Interviewer: The target is a CBS domain-containing protein from Planctomycetota, or possibly one domain of it: MQVKEVMTKDVATVDATATVEEAARMMADFNLGFLPVIHEQVTAGVITDRDLVVRVLAEKKDPQKTTVAQVMSPARQSPQDDSLDSGTGIATVAETCELAEAAALMDARGVRRAAVHDANYRITGIVSRADLPGAETAAHSI

The starting binder is a nanobody, numbered sequentially along its chain: EVQLVESGGGVVQPGGSLRLSCVASRIDFENSFMAWYRQTPGNQRDWLATIKSETQTSYADSVKGRFTVSRDNAKNTVYLQMNSLRPEDTALYYCRDHTLGYWGQGTLVTVSS

In silico complex, binder last:
């Protein structure tokens, strides 16, 4: 069974040219911890609530004048590019990844959620560790 | 590929109302995040409202209380009910698929006496 069969497909996105204020409003109103960033129908990157704290508030940037593109983590463009996996606190997995493999990757990274990408590295969904094999075992062993 | 077709724009007097519609050609419309924007010449598109479901909506402060976003999943349609229209609401109104990032062609609303 592959990740695409259990992932959440209705992921809200934000445009790269949107203000970080708009991104923050969507996160708050829809209870979201991150947003894929889209530009011209291509995944340009990811922005997280942590990015808003660290890259906007801590740096005293104006939320009404700062764009999502300016503070986002840029998208992976090839198999060798791991830009989404570094510095974001979010792992990525392929749609075709097996459930047990995705669970192992998330456990190794210490993350509870992962972004799911297609063969063109577009983000197409989100998977939660709780929806993967061994979630009860991990909680039990603590 | 998604096509979004807005309609319902026109000329209306100040204080009037209009209802915009956006028909989306997509599978799984019921799970989409849909939004309305508007644009005046020489300016960026301004976000107005986003809807996931009848109980999960978000509005820009400039339109809260006057505009209502809604959807009919059986018709693959999202609506914008605009009440108490002002001349400042004159703009090209766009529908956007926030899940996939597609835009419609826009429908013009003119508020003038």
């Amino acid at each position: 069974m592959q990740v695409k069969e259990v992932m959440t497909k209705d992921v809200a996105t934000v445009d790269a040219t949107a203000t970080v204020e708009e991104a923050a409003r969507m996160m708050a109103d829809f209870n979201l911890g991150f947003l894929p960033v889209i530009h011209e129908q291509v995944t340009a990157g990811v922005i997280t609530d942590r990015d808003l704290v660290v890259r906007v508030l801590a740096e005293k940037k104006d939320p009404q004048k700062t764009t999502v593109a300016q503070v986002m983590s840029p998208a992976r463009q090839s198999p060798q590019d791991d830009s989404l996996d570094s510095g974001t606190g979010i792992a990525t997995v392929a749609e075709t990844c097996e459930l047990a493999e995705a669970a192992a990757l998330m456990d190794a990274r210490g993350v509870r959620r992962a972004a799911v990408h297609d063969a063109n590295y577009r983000i197409t969904g989100i998977v939660s560790r709780a929806d993967l094999p061994g979630a009860e075992t991990a909680a039990h062993s603590i | 590929e998604v096509q979004l077709v807005e309609s319902g724009g026109g000329v209306v007097q100040p204080g009037g109302s209009l209802r915009l519609s956006c028909v989306a050609s997509r599978i799984d419309f019921e799970n989409s995040f849909m939004a309305w924007y508007r644009q005046t010449p020489g300016n960026q598109r301004d976000w107005l409202a986003t809807i996931k479901s009848e109980t999960q909506t978000s509005y820009a402060d400039s339109v809260k209380g006057r505009f209502t976003v809604s959807r009919d999943n059986a018709k693959n349609t999202v609506y914008l009910q605009m009440n108490s229209l002002r001349p400042e609401d004159t703009a090209l109104y766009y529908c956007r698929d926030h899940t996939l990032g597609y835009w419609g062609q826009g429908t013009l609303v003119t508020v003038s006496s």

Where do they meet?

Designer: The nanobody covers a stretch of the target from Asp10 to Asp15, a helical face bearing Glu22, Arg25, Met26, Asp29 and Phe30, and a loop at Gln41. All structures and binding outcomes here are computed predictions, not measurements.

Interviewer: The first round is H98N, in CDR3. His98 hydrogen-bonds with the target's Thr13, partly backbone to backbone, and rests against Met26. Does the edit improve binding, or is it a liability?

Designer: In this design it's a large predicted liability, with no reliable bound pose. Asparagine could still make the backbone bonds, so the contacts leave the cause unclear. We keep the start as the working design.

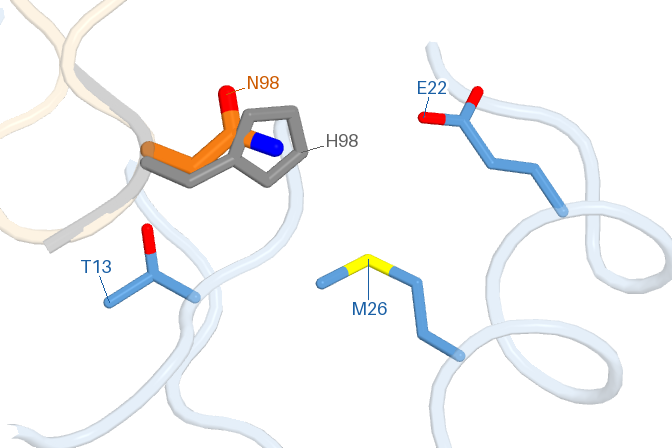
H98N laid onto the earlier pose near Thr13, Glu22 and Met26, with the old side chain gray, the new one orange and target residues blue. Dashes in these pictures mark polar contacts in a single prediction; only those that persist from model to model count as bonds in the text.

Interviewer: Lys52 in CDR2 forms a salt bridge with the target's Asp10 and lies against Phe30. Explain what K52L does.

Designer: It severely impairs predicted binding, and the complex has no dependable pose. Leucine probably suits Phe30 but offers no charge to the aspartate. Lys52 stays.

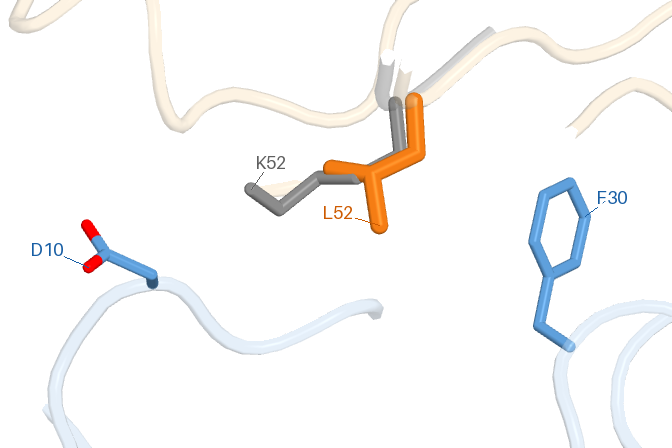
K52L beside the target's Asp10 and Phe30.

Interviewer: Leu100 in CDR3 only grazes the target's Ile38. Is the L100Q variant going to bind worse?

Designer: No, better, by prediction. Gln100 hydrogen-bonds to the backbone of the target's Ile123, and the binder's Thr99 gains a backbone bond to Thr13. A long, neutral polar side chain seems to find a partner that leucine can't use. L100Q joins the working design.

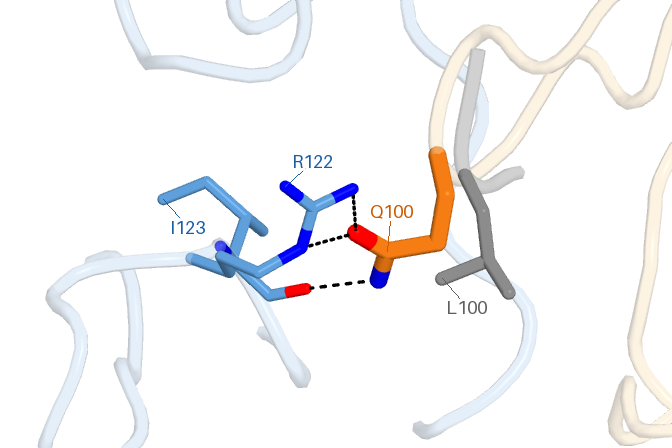
L100Q beside the target's Arg122 and Ile123.

Interviewer: Q100D replaces that glutamine, with its bond to Ile123. Would it bind better or worse than the working design?

Designer: Far worse in the prediction, with no trustworthy pose. Aspartate is shorter, charged and normally unable to donate a side-chain hydrogen bond, any of which might matter. Gln100 stays.

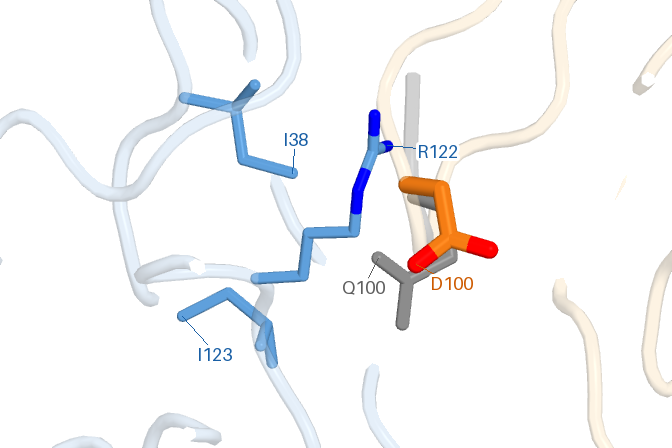
Q100D near the target's Ile38, Arg122 and Ile123.

Interviewer: Asn31 in CDR1 brushes the target's Lys9, Asp10 and Val11. With N31Y, would binding get stronger?

Designer: No, it's expected to stay about the same. Tyrosine only skims Asp10, apparently finding little use for its ring, though the binder's Tyr37 now packs against Glu22. We keep Asn31.

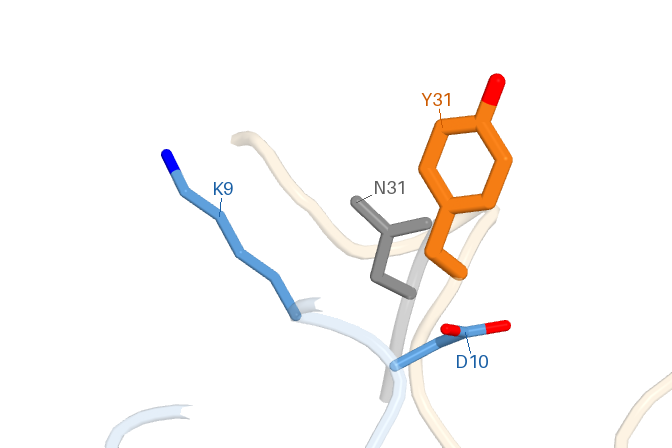
N31Y near the target's Lys9 and Asp10.

Interviewer: Phe33, also in CDR1, sits against the target's Asp10, Val11, Ala12 and Phe30. Does F33N help or hurt?

Designer: It hurts predicted binding badly, leaving no credible pose. A small amide probably can't replace a ring that spans both the loop and the helix. Phe33 stays.

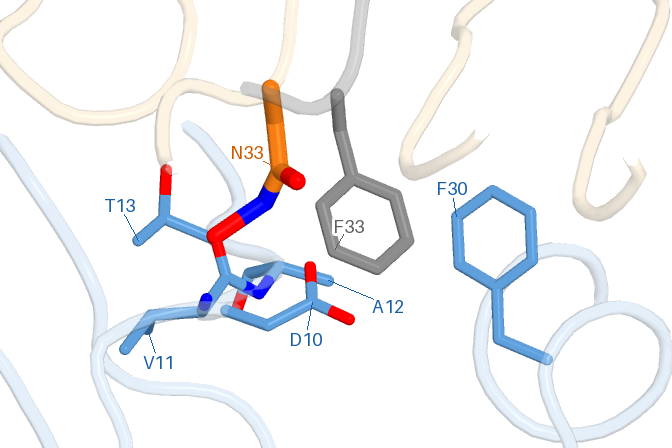
F33N near the target's Asp10, Val11, Ala12, Thr13 and Phe30.

Interviewer: Back to Asn31 and its light touch on Lys9 through Val11. What does N31T do?

Designer: It leaves modelled binding essentially unchanged, so we don't adopt it. Threonine makes the same faint contacts, while the binder's Arg96 settles against Asp15. Position 31 looks like a tolerant edge.

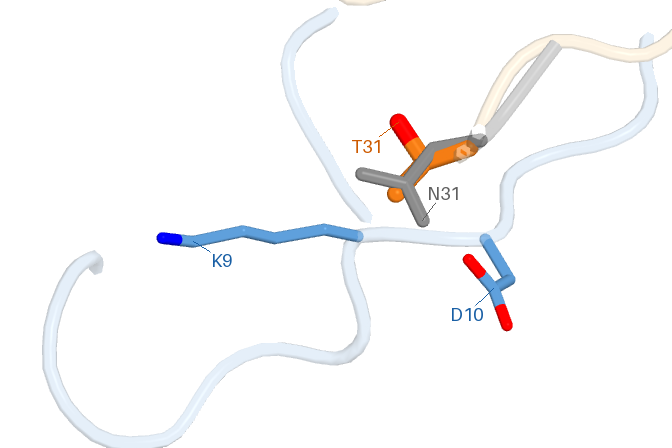
N31T near the target's Lys9 and Asp10.

Interviewer: Thr99 in CDR3 contacts the target's Val11, hydrogen-bonds to its backbone, and bonds through its own backbone to Thr13. Will T99D bind worse?

Designer: Yes, much worse, as computed. Asp99 merely brushes Ile123. Some new contacts form, but the binder loses the Arg96 salt bridge to Asp15, the His98 backbone pairing with Thr13 and the Tyr102 bond to Arg122. Swapping a hydroxyl for a negative charge near Asp10 plausibly unsettles the whole loop. Thr99 stays.

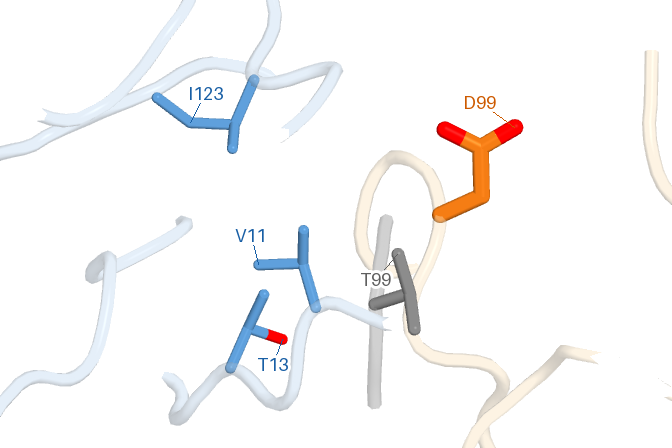
T99D with the target's Val11, Thr13 and Ile123.

Interviewer: Thr50 in CDR2 leans on the target's Phe30. Would T50Y bind better or worse?

Designer: Worse, the prediction says, although Tyr50 reaches Met26 as well as Phe30. The ring may crowd the helix, but the contacts don't establish that. We keep threonine.

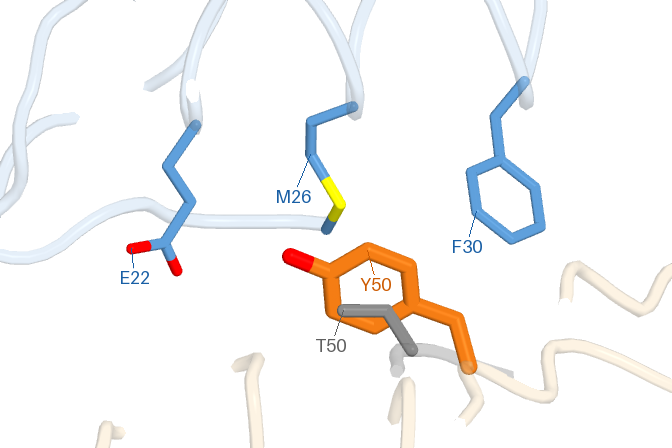
T50Y near the target's Glu22, Met26 and Phe30.

Interviewer: Phe33 again, spanning Asp10 through Ala12 and Phe30. Would F33I strengthen binding?

Designer: No, predicted binding weakens sharply. Isoleucine retains Val11 and Ala12 but misses Asp10 and Phe30, and the binder's Thr99 loses its Val11 packing and Thr13 bond. Being hydrophobic seems insufficient without the ring's reach, so Phe33 remains.

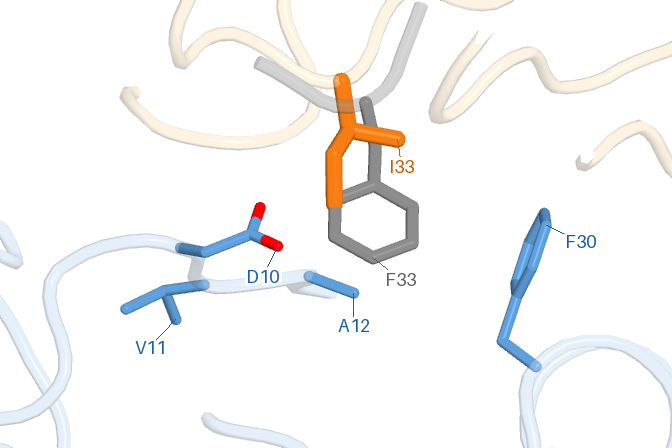
F33I near the target's Asp10, Val11, Ala12 and Phe30.

Interviewer: Tyr59 in CDR2 hydrogen-bonds through its backbone to the target's Arg25. Is Y59Q an improvement or a liability?

Designer: Neither; it's predicted to be neutral. Gln59 only grazes Arg25, and the binder's Tyr37 packs against Glu22. That backbone bond appears dispensable, but the working design stands.

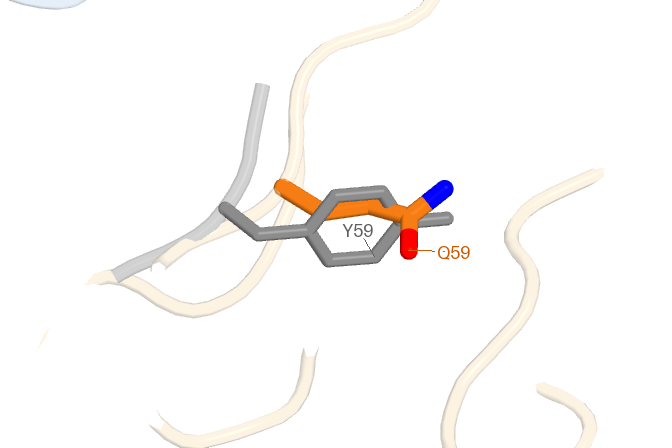
Y59Q, with no target residue close enough to be drawn.

Interviewer: Tyr102 in CDR3 lies against the target's Gln41 and Arg122 and hydrogen-bonds to the latter. Explain the effect of Y102W.

Designer: Computed binding is about unchanged. Tryptophan keeps both packing contacts without the hydrogen bond, suggesting that either ring will serve. We keep tyrosine.

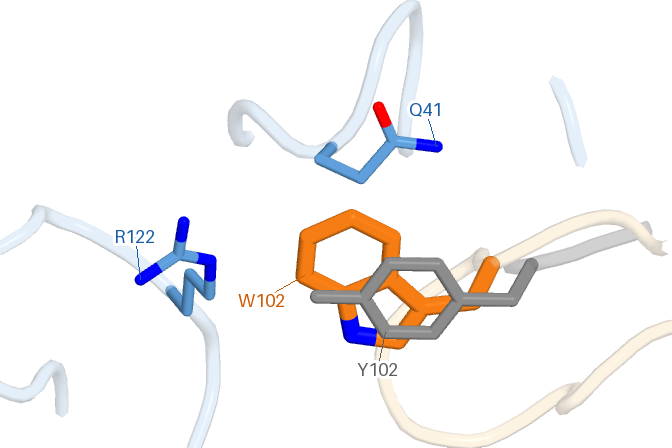
Y102W beside the target's Gln41 and Arg122.

Interviewer: F33L puts leucine where the ring meets Asp10, Val11, Ala12 and Phe30. Is it going to bind worse?

Designer: Yes, far worse by prediction. Leucine holds only Ala12, while the binder's Lys52 loses its packing against Asp10 and Thr99 its bond to Thr13. All three replacements suggest this spot needs a broad, flat side chain. Phe33 stays.

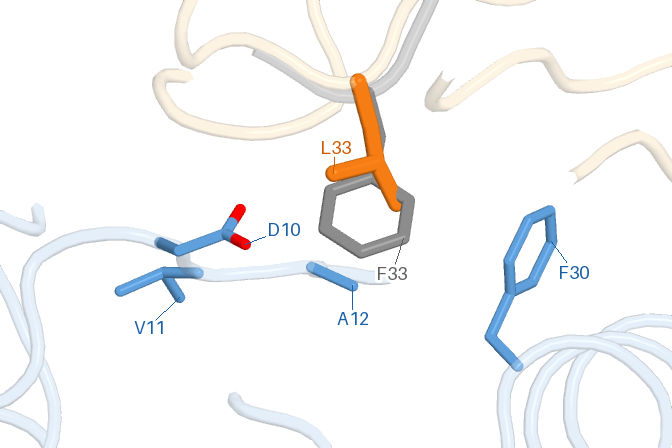
F33L near the target's Asp10, Val11, Ala12 and Phe30.

Interviewer: Q100W replaces the glutamine bonded to the target's Ile123 backbone. Better or worse than the working design?

Designer: It's expected to be worse. Tryptophan skims Ile38, Gln41 and Ile123 without that bond, and the binder's Thr99 loses its Val11 packing and Thr13 bond. Bulk seems a poor substitute for a well-placed amide, so we keep Gln100.

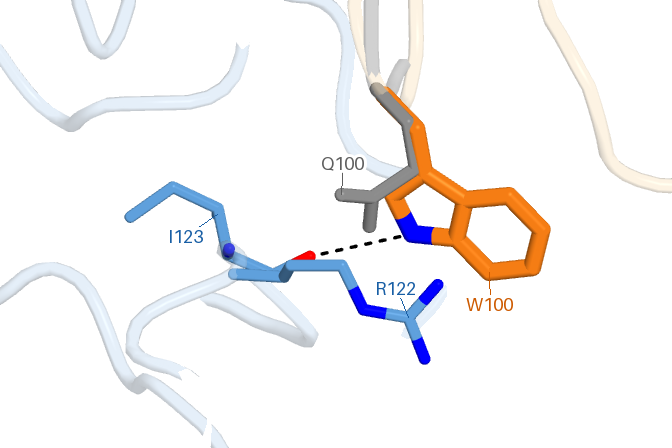
Q100W near the target's Arg122 and Ile123.

Interviewer: Ser32 in CDR1 has no consistent contact with the target. With S32H, would binding get stronger?

Designer: Yes, it's predicted to get stronger. His32 lightly touches Asp10, the binder's Tyr37 packs against Glu22, and Thr99 gives up its Thr13 bond. Histidine may suit the acidic neighbour, but these small shifts don't fully explain the gain. S32H is carried forward.

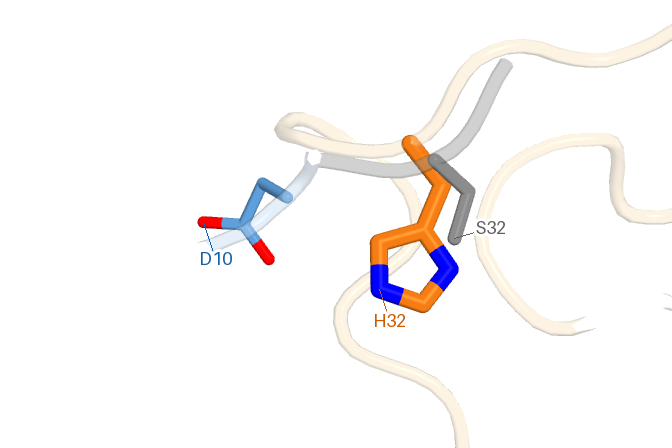
S32H near the target's Asp10.

Interviewer: Now H98N again, on the design carrying L100Q and S32H. His98 still bonds with the target's Thr13 and touches Met26. Improvement or liability?

Designer: Here it improves predicted binding and enters the working design. Asn98 keeps the backbone bonds to Thr13 and lets go of Met26, while the binder's framework Trp103 packs against Asp15. Since this edit fared so badly on the start, its effect evidently depends on context. The other two edits may steady the pose, though we can't separate their roles.

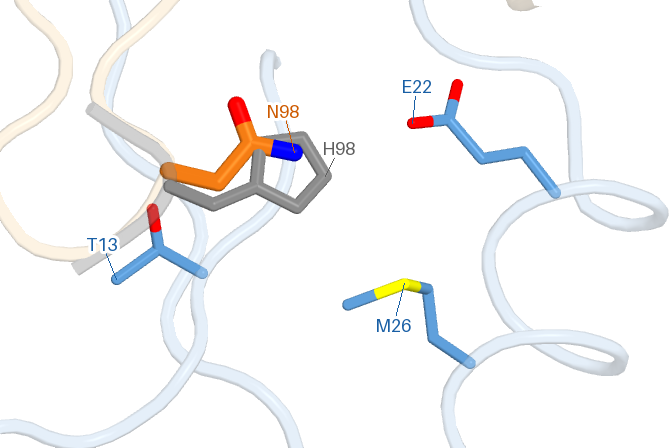
H98N near the target's Thr13, Glu22 and Met26.

Interviewer: Gln56 in CDR2 rests on the target's Phe30. What does Q56L do?

Designer: It greatly impairs modelled binding. Leucine touches Ala12 and Phe30, but the nanobody sits in a different pose. The added hydrophobic surface may favor a poorer arrangement. Gln56 stays.

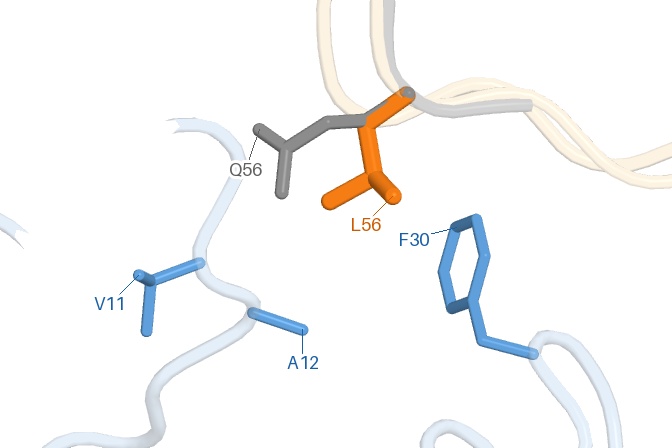
Q56L with the old binder laid onto the new pose, near the target's Val11, Ala12 and Phe30.

Interviewer: Thr57 in CDR2 just brushes the target's Asp29 and Phe30. Will T57R bind worse?

Designer: No, about equally, as predicted. Arginine makes the same slight contacts and no salt bridge with Asp29, so being near an acid apparently isn't enough. We keep threonine.

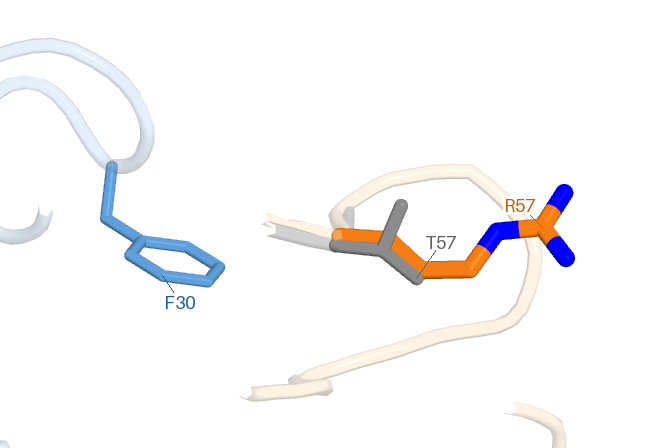
T57R near the target's Phe30.

Interviewer: Which design is best overall?

Designer: The one with S32H, H98N and L100Q, predicted to bind far better than the start, with a confidently modelled interface: EVQLVESGGGVVQPGGSLRLSCVASRIDFENHFMAWYRQTPGNQRDWLATIKSETQTSYADSVKGRFTVSRDNAKNTVYLQMNSLRPEDTALYYCRDNTQGYWGQGTLVTVSS

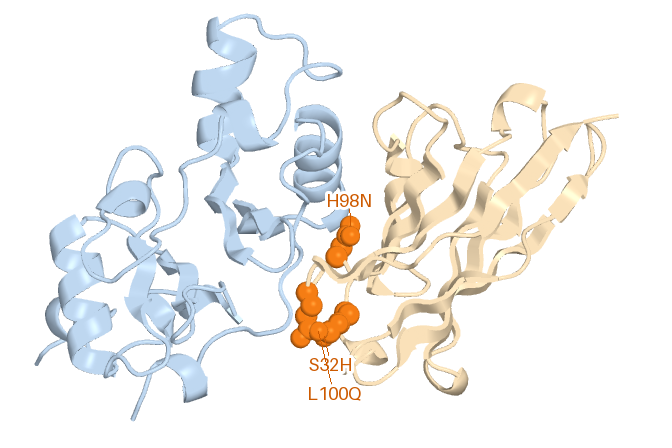
The final complex, with the target pale blue, the binder pale orange and side chains that differ from the start as orange spheres.

Interviewer: So what does this target want from a binder?

Designer: The predictions favor covering Val11, Ala12 and Phe30 with the binder's Phe33, supported around Phe30 by a compact Thr50, Lys52 and a polar Gln56. Lysine is preferred to leucine at 52, even though the final model lacks its original salt bridge. Along the helix, the binder's Tyr37 and Trp47 meet Glu22, and Ser58 bonds to Asp29.

In CDR3, they favor neutral polar residues. Asn98 pairs with the target's Thr13, but is preferred only with His32 and Gln100 present. Thr99 bonds to the Val11 backbone, and Gln100 ends up bonding through its own backbone to Arg122. Histidine at 32 is favored beside Asp10, while positions 31, 57, 59 and 102 tolerate the swaps tried.

They argue against aspartate at 99 or 100, large rings at 50 or 100, leucine at 56, and smaller side chains in place of Phe33.